Nanobody design against a Tsi6 domain-containing protein

The target is a Tsi6 domain-containing protein from Chryseobacterium.

Target sequence: MPILKPQIIQSNIRDLEASRNNQYNRYLLNKISVIIEGLVKSKDKNYGERFKEIQLILAGLREPYDISTGNLINAETKSIILDLYEEVIEILKSY

Starting nanobody, numbered sequentially along the chain: EVQLVESGGGQVETGGSLRLSCQASGSGFSFQLAAWFRQRPGKEREFVATITSTGGTITYGSSVKGRFTISRDNAKSTVYLQMNSLKPEDTAVYYCYAYHRRTYSWGQGTQVTVSS

In silico complex, binder last:
């Protein structure tokens, strides 16, 4: 994976900032999970281990979603997701 | 500063049960999210279970669902993993993980060995 390019960093910041007001936990999780997957693959020297930790947290928040149970929006889970959003945005802006 | 201490690991026969504990220490600490992960021999660390501080969200990895139960005792700042119907493939180092307001902590790990 090549080093993080400035265009990719800015695109990820825009995506996170635009999506963080979405009311659906599934949408929020999907957006940050895709971004984190790419950041983990970059093997960033400064934050690569933190990105891996975030990826593990996100995996624990996703499973198991079962649409038959009427996936309720849990404010506590949403708060954790949004804290991760802000952390990743802050990290990306520090580049 | 938060430290997580796992306990309850050990050796057990197939079909047996173990209960893991993870106690947090530190002034003012509470779990927003607590989780168990495990690392099986030759594998990457994988998700086992999570619980939020209110218990409003509990999730399990597909390989342990129905056999493992995560729970918490906020008064003791402790999270538990009840492991029933254990199988040799559950042999792993089990790690406690806690998240609170951008503070992240991992325990040192506790070995669980399931013999046939």
């Amino acid at each position: 994976m090549p080093i993080l390019k400035p265009q990719i960093i800015q695109s990820n910041i825009r995506d996170l900032e635009a999506s963080r007001n979405n009311q659906y936990n599934r949408y929020l999780l999907n957006k940050i999970s895709v971004i984190i997957e790419g950041l983990v693959k970059s093997k960033d020297k400064n934050y690569g281990e933190r990105f891996k930790e975030i990826q593990l947290i996100l995996a624990g928040l996703r499973e198991p979603y079962d649409i038959s149970t009427g996936n309720l929006i849990n404010a506590e889970t949403k708060s954790i997701i949004l804290d991760l959003y802000e952390e990743v945005i802050e990290i990306l802006k520090s580049y | 500063e938060v430290q997580l201490v796992e306990s309850g690991g050990g050796q057990v026969e197939t079909g047996g049960s173990l209960r893991l504990s993870c106690q947090a220490s530190g002034s003012g600490f509470s779990f927003q999210l607590a989780a168990w992960f495990r690392q099986r021999p030759g594998k990457e660390r994988e998700f086992v279970a999570t619980i939020t501080s209110t218990g409003g969200t509990i999730t399990y990895g597909s390989s342990v669902k129905g056999r493992f139960t995560i729970s918490r005792d906020n008064a003791k700042s402790t999270v538990y993993l009840q492991m029933n119907s254990l199988k040799p493939e559950d042999t792993a180092v089990y790690y406690c993980y806690a998240y609170h307001r951008r503070t992240y902590s991992w325990g040192q790990g506790t070995q669980v060995t399931v013999s046939s």

All structures and outcomes here are computed predictions, and real binding may differ.

Trial 1. The binder's CDR3 takes Y to E at position 99 and Y to L at 104. Against the starting design, the variant is predicted to bind far more weakly. Y99 originally packs on target I80 and hydrogen-bonds to D83, while Y104 engages target R50 and I57. The variant has no reliable placement, but a carboxylate near D83 is a plausible liability.

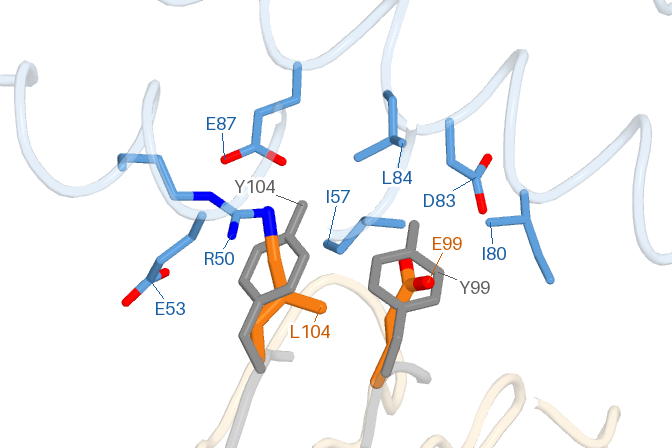
Y to L at 104 and Y to E at 99 near target R50, I57, I80 and D83, with old side chains gray, new ones orange and target residues blue. Here and below, any dashes link polar atoms that lie close in one sampled model; the description keeps to bonds found in a majority of the models.

Trial 2. The replacements are S to P at position 53 in CDR2, with R to Q at 102 and Y to F at 104 in CDR3. The computed call is worse, with no dependable pose. Proline lacks both the hydroxyl and the backbone NH that serine can offer target E76. The other changes remove the charge that pairs with target E90 and the hydroxyl near R50.

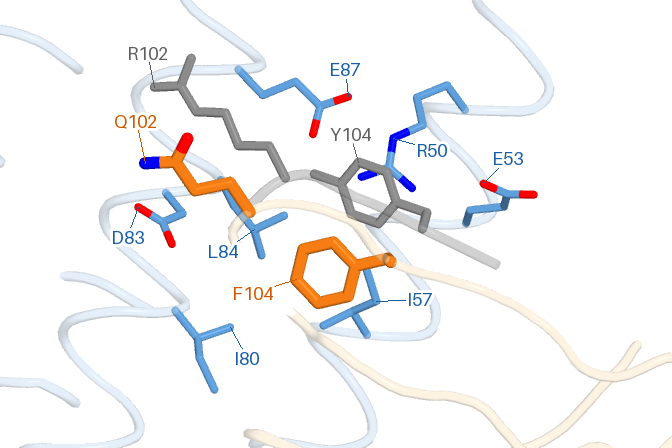
Y to F at 104 and R to Q at 102, with target R50, I57 and E87.

Trial 3. With T to G at position 52 and Y to L at 99, the interface is expected to bind worse. Threonine both touches and hydrogen-bonds to target E76, whereas glycine has no side chain, and leucine cannot hydrogen-bond to target D83. The docking is uncertain, so these explanations are inferences.

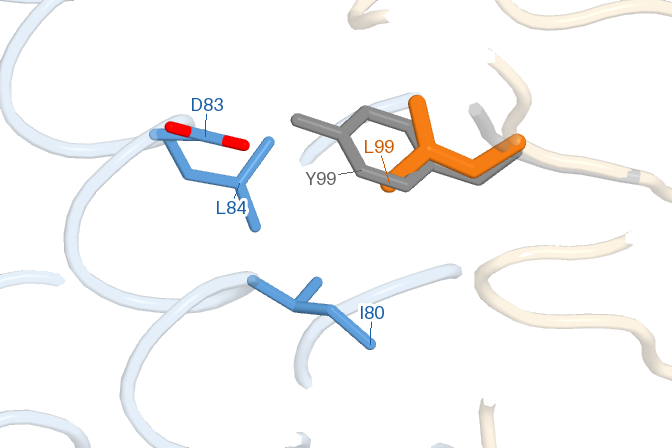
Y to L at 99, laid onto the earlier pose beside target I80, D83 and L84.

Trial 4. Next come L to S at position 33 in CDR1, Y to R at 99 and R to Y at 102. Relative to the working design, predicted binding is much weaker. The original residues contact target L61, I80 and E90, respectively. Arginine might seem suited to nearby target D83, but this combination finds no convincing pose, perhaps because it gives up too much nonpolar packing.

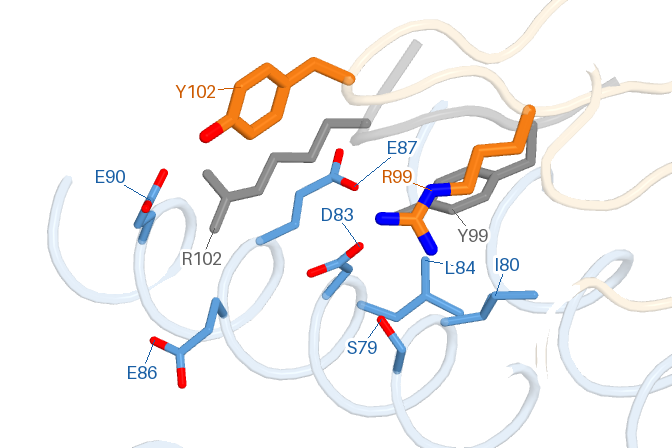
R to Y at 102 and Y to R at 99, laid onto the earlier pose near target I80, D83 and E90.

Trial 5. This variant has T to S at positions 52 and 54, Y to T at 99 and Y to K at 104. The prediction comes out worse, and the placement is unresolved. The serines keep hydroxyls for target E76 but lose methyl groups that may pack against it. Both tyrosine rings go too, and lysine would bring positive charge near target R50.

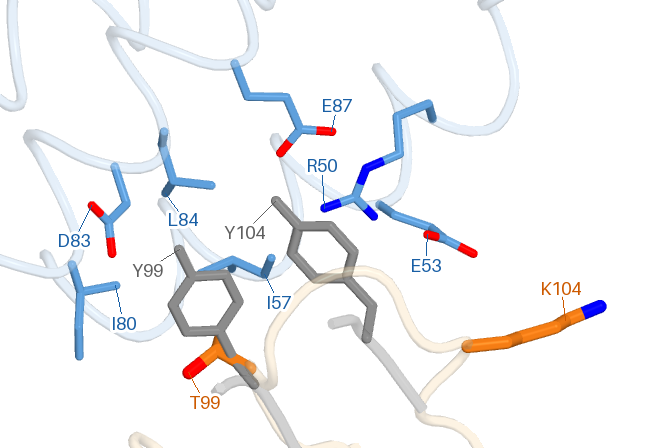
Y to K at 104 and Y to T at 99, laid onto the earlier pose near target R50, I57 and I80.

Trial 6. For Q to K at position 32, R to F at 102 and Y to G at 104, the modelled interface binds better. K32 keeps glutamine's packing on target I80 and adds a salt bridge to D83 and a hydrogen bond to S79. F102 trades the salt bridge with target E90 for packing on E87 and E90, and its backbone hydrogen-bonds to R50 and E87.

G104 gives up nearly all of the tyrosine's contact, possibly letting CDR3 settle differently, and binder Y99 shifts from target I80 to I57 and L84. All three replacements enter the working design and share the credit.

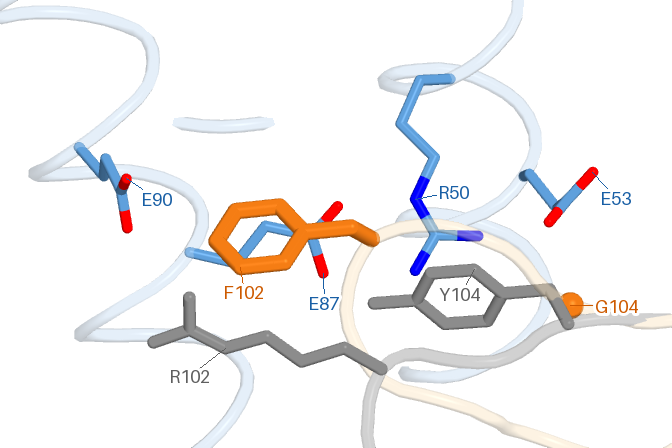
R to F at 102 and Y to G at 104 near target R50, E87 and E90, with the old binder laid onto the new pose.

Trial 7. The changes are A to M at position 34, T to L at 52, G to N at 55 and T to R at 103. Compared with the working design, the variant is predicted to bind more tightly. L52 gives up a hydrogen bond to target E76 but packs on both E76 and T77, and the N55 backbone gains a hydrogen bond to E76. M34 and R103 make no lasting contact.

Elsewhere, binder R101 pairs with target D83, Y99 regains target I80 and framework R45 meets target L56, although CDR3 loses some backbone hydrogen bonds. All four replacements carry forward.

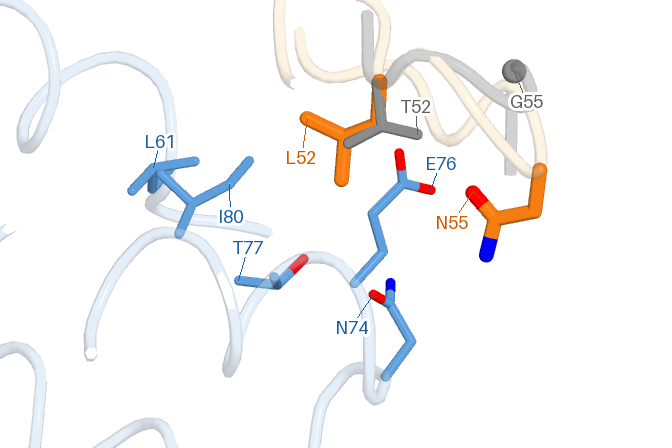
T to L at 52 and G to N at 55, with target N74, E76 and T77.

Trial 8. CDR3 receives Y to I at position 99 and R to L at 101. The computed verdict is far worse, with no trustworthy pose. Y99 spans target I57, I80 and L84, which isoleucine may be too short to do. Leucine also cannot reproduce the salt bridges from R101 to target D83 and E86.

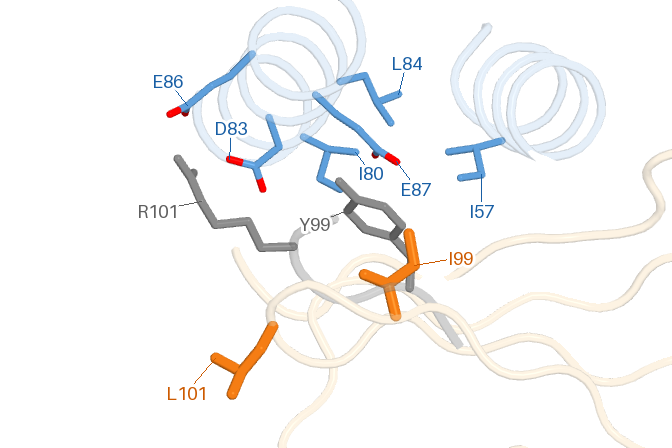
Y to I at 99 and R to L at 101, laid onto the earlier pose near target I57, I80, D83 and E86.

Trial 9. With G to L at position 28 and T to D at 50, the interface is expected to bind better. L28 has no persistent target contact. D50 still rests on target G60 but loses threonine's hydrogen bond to that backbone, and binder F102 slips off target E90. The contacts do not explain the gain. Both replacements are kept.

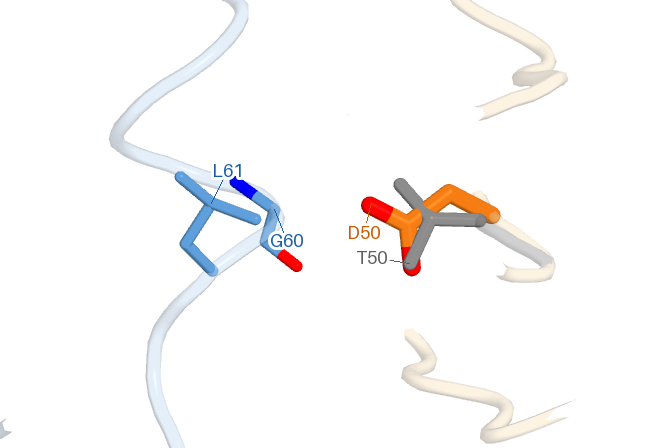
T to D at 50, with target G60 and L61.

Trial 10. Here we have L to R at position 33, S to G at 53 and G to M at 104. Set against the working design, predicted binding is far weaker. R33 keeps leucine's contact with target I80, adds L61 and hydrogen-bonds to the backbone of I57 and A59. G53 retains the backbone bond to target E76, and M104 reaches target I57.

However, binder D50, L52 and T57 lose contacts with target G60, T77 and N74, respectively. The added bulk may displace CDR2, and burying arginine among nonpolar residues may be costly.

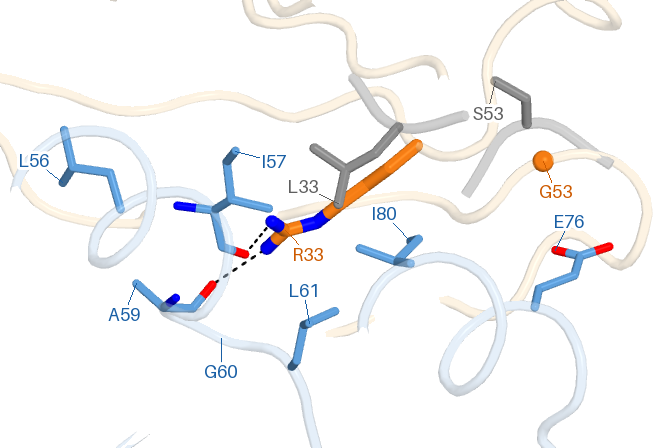
L to R at 33 and S to G at 53, with target I57, A59, L61, E76 and I80.

Trial 11. The replacements are F to I at position 31 and T to K at 54. The modelled call is better. Neither residue at 31 holds a steady target contact, and binder K32 loses its hydrogen bond to target S79. K54 preserves the backbone bond to target E76 and adds packing against it. Its positive charge may suit that glutamate, though no salt bridge appears. Both join the working design.

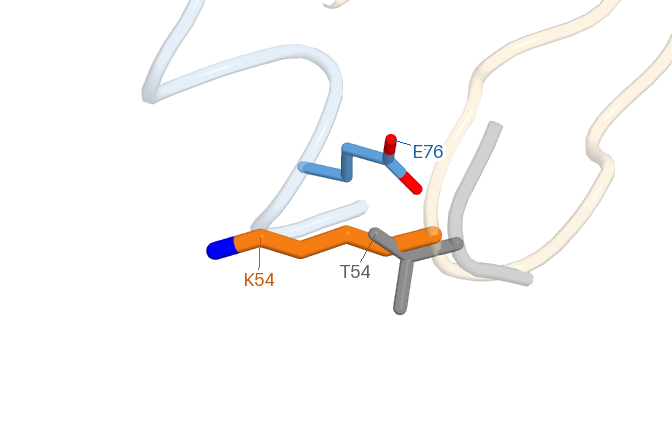
T to K at 54, beside target E76.

Trial 12. For L to F at position 52, Y to L at 97 and R to K at 101, the interface is predicted to bind much worse. F52 adds target L61 and I80 to leucine's contacts, and K101 keeps the salt bridge to target E86. But L97 hardly reaches target E53 and I57, where tyrosine packs on both and hydrogen-bonds to E53. Binder D50, N55 and T59 also lose contacts, so the larger ring at 52 may unseat CDR2.

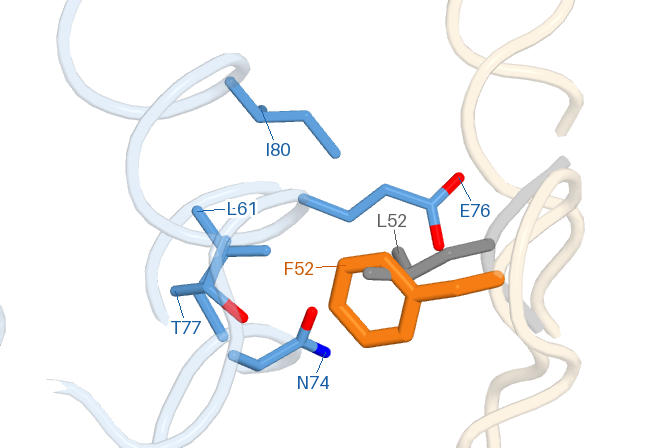
L to F at 52, with target L61, E76, T77 and I80.

Trial 13. This variant combines L to S at position 33, L to F at 52, G to L at 56 and F to Y at 102. It is expected to bind far more weakly than the working design and has no settled pose. Binder L33 and G56 only graze the target, so any effect there may be through loop shape. Phenylalanine could again crowd CDR2, and tyrosine adds a hydroxyl to the ring lying on target E86, E87 and E90.

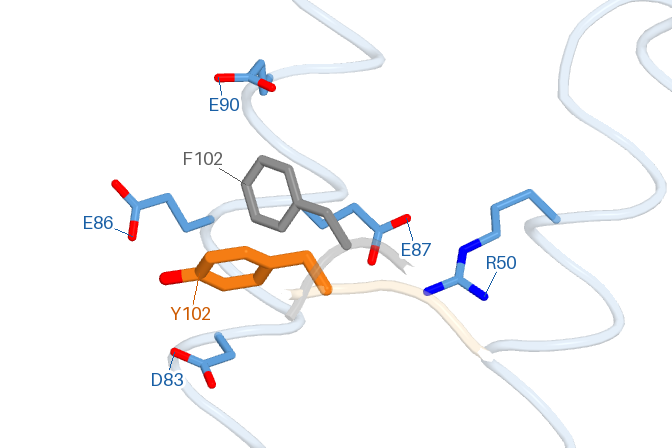
F to Y at 102, laid onto the earlier pose near target E86, E87 and E90.

Trial 14. The changes are S to A at position 53, Y to Q at 97, F to I at 102 and G to R at 104. The prediction is far worse, and the docking is unreliable. Alanine could keep the backbone bond to target E76, but the rings covering target E53, I57 and E86 to E90 are gone. Arginine would also put bulk and like charge beside target R50.

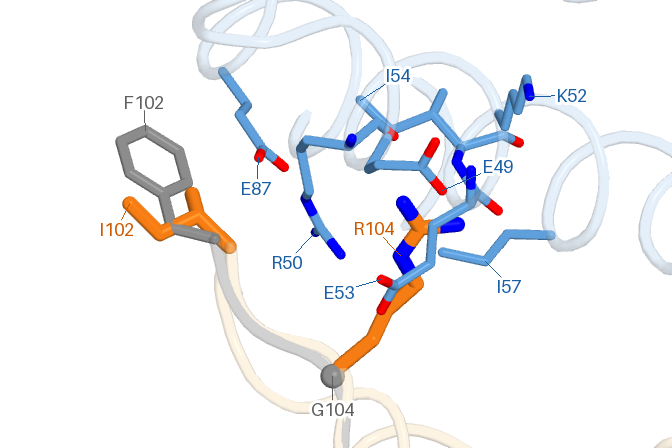
F to I at 102 and G to R at 104, laid onto the earlier pose near target R50, E53 and E87.

Trial 15. With S to H at position 53, N to K at 55, Y to V at 99 and F to H at 102, computed binding is much worse. No firm pose emerges. Likely costs include the hydrogen bonds from N55 to target N74 and E76, and tyrosine's reach across target I57, I80 and L84. The histidines add bulk beside target E76 and offer a smaller, more polar ring to E87.

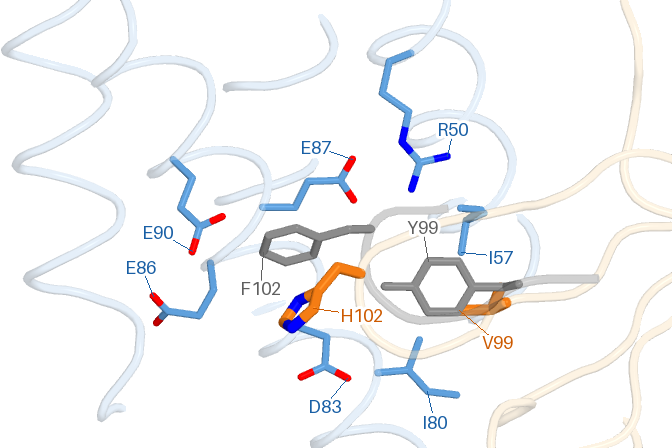
F to H at 102 and Y to V at 99, with target I57, I80, E87 and E90.

Trial 16. CDR3 takes Y to E at position 97 and R to P at 103. Against the working design, the variant is predicted to bind far more weakly, with no credible placement. Glutamate would face target E53 with a like charge and lose the ring's packing on I57. R103 only brushes target R50, but proline could distort the loop.

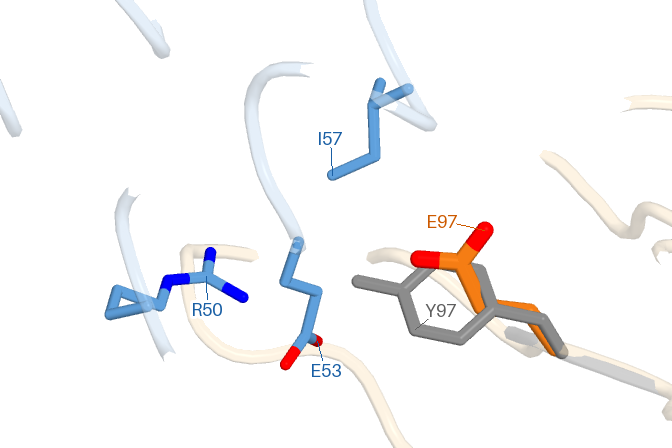
Y to E at 97, laid onto the earlier pose near target R50, E53 and I57.

The best design is the one from trial 11, which also carries the replacements from trials 6, 7 and 9. It has a confidently modelled interface and is predicted to bind far better than the start.

Final sequence: EVQLVESGGGQVETGGSLRLSCQASGSLFSIKLMAWFRQRPGKEREFVADILSKNGTITYGSSVKGRFTISRDNAKSTVYLQMNSLKPEDTAVYYCYAYHRFRGSWGQGTQVTVSS

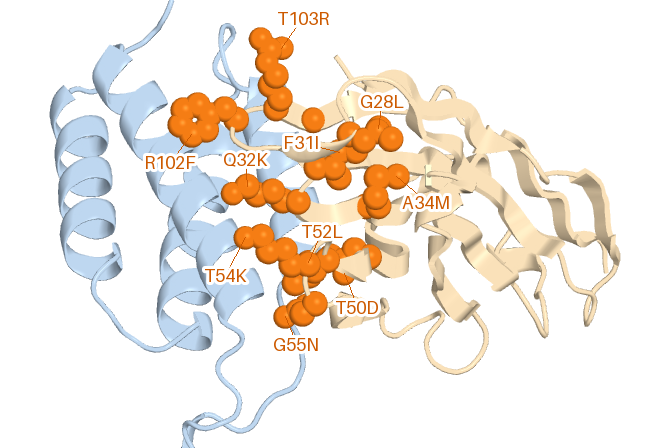
The whole final complex, with the target pale blue, the binder pale orange and side chains that differ from the start as orange spheres.

The predictions favor aromatic cover over this largely helical surface, though every replacement came in a group, so single-position preferences are inferred. The binder uses Y97 against target E53 and I57, Y99 across target I57, I80 and L84, and F102 along target E86, E87 and E90. Framework F37, R45, F47 and W106 cover target L56, A59 and G60. Positive side chains suit the acidic residues, with binder K32 pairing with target D83 and R101 with target E86.

Around target E76, the predictions favor backbone hydrogen bonds from binder positions 53 to 55, with a medium-sized nonpolar residue at 52 and polar N55 and T57 reaching target N74. They disfavor combinations that replace the tyrosine at 97 or 99, change the leucine at 33 or serine at 53, put phenylalanine at 52, or restore a large side chain at 104. Extra contacts at one position appear to be of little use if CDR2 loses its seat.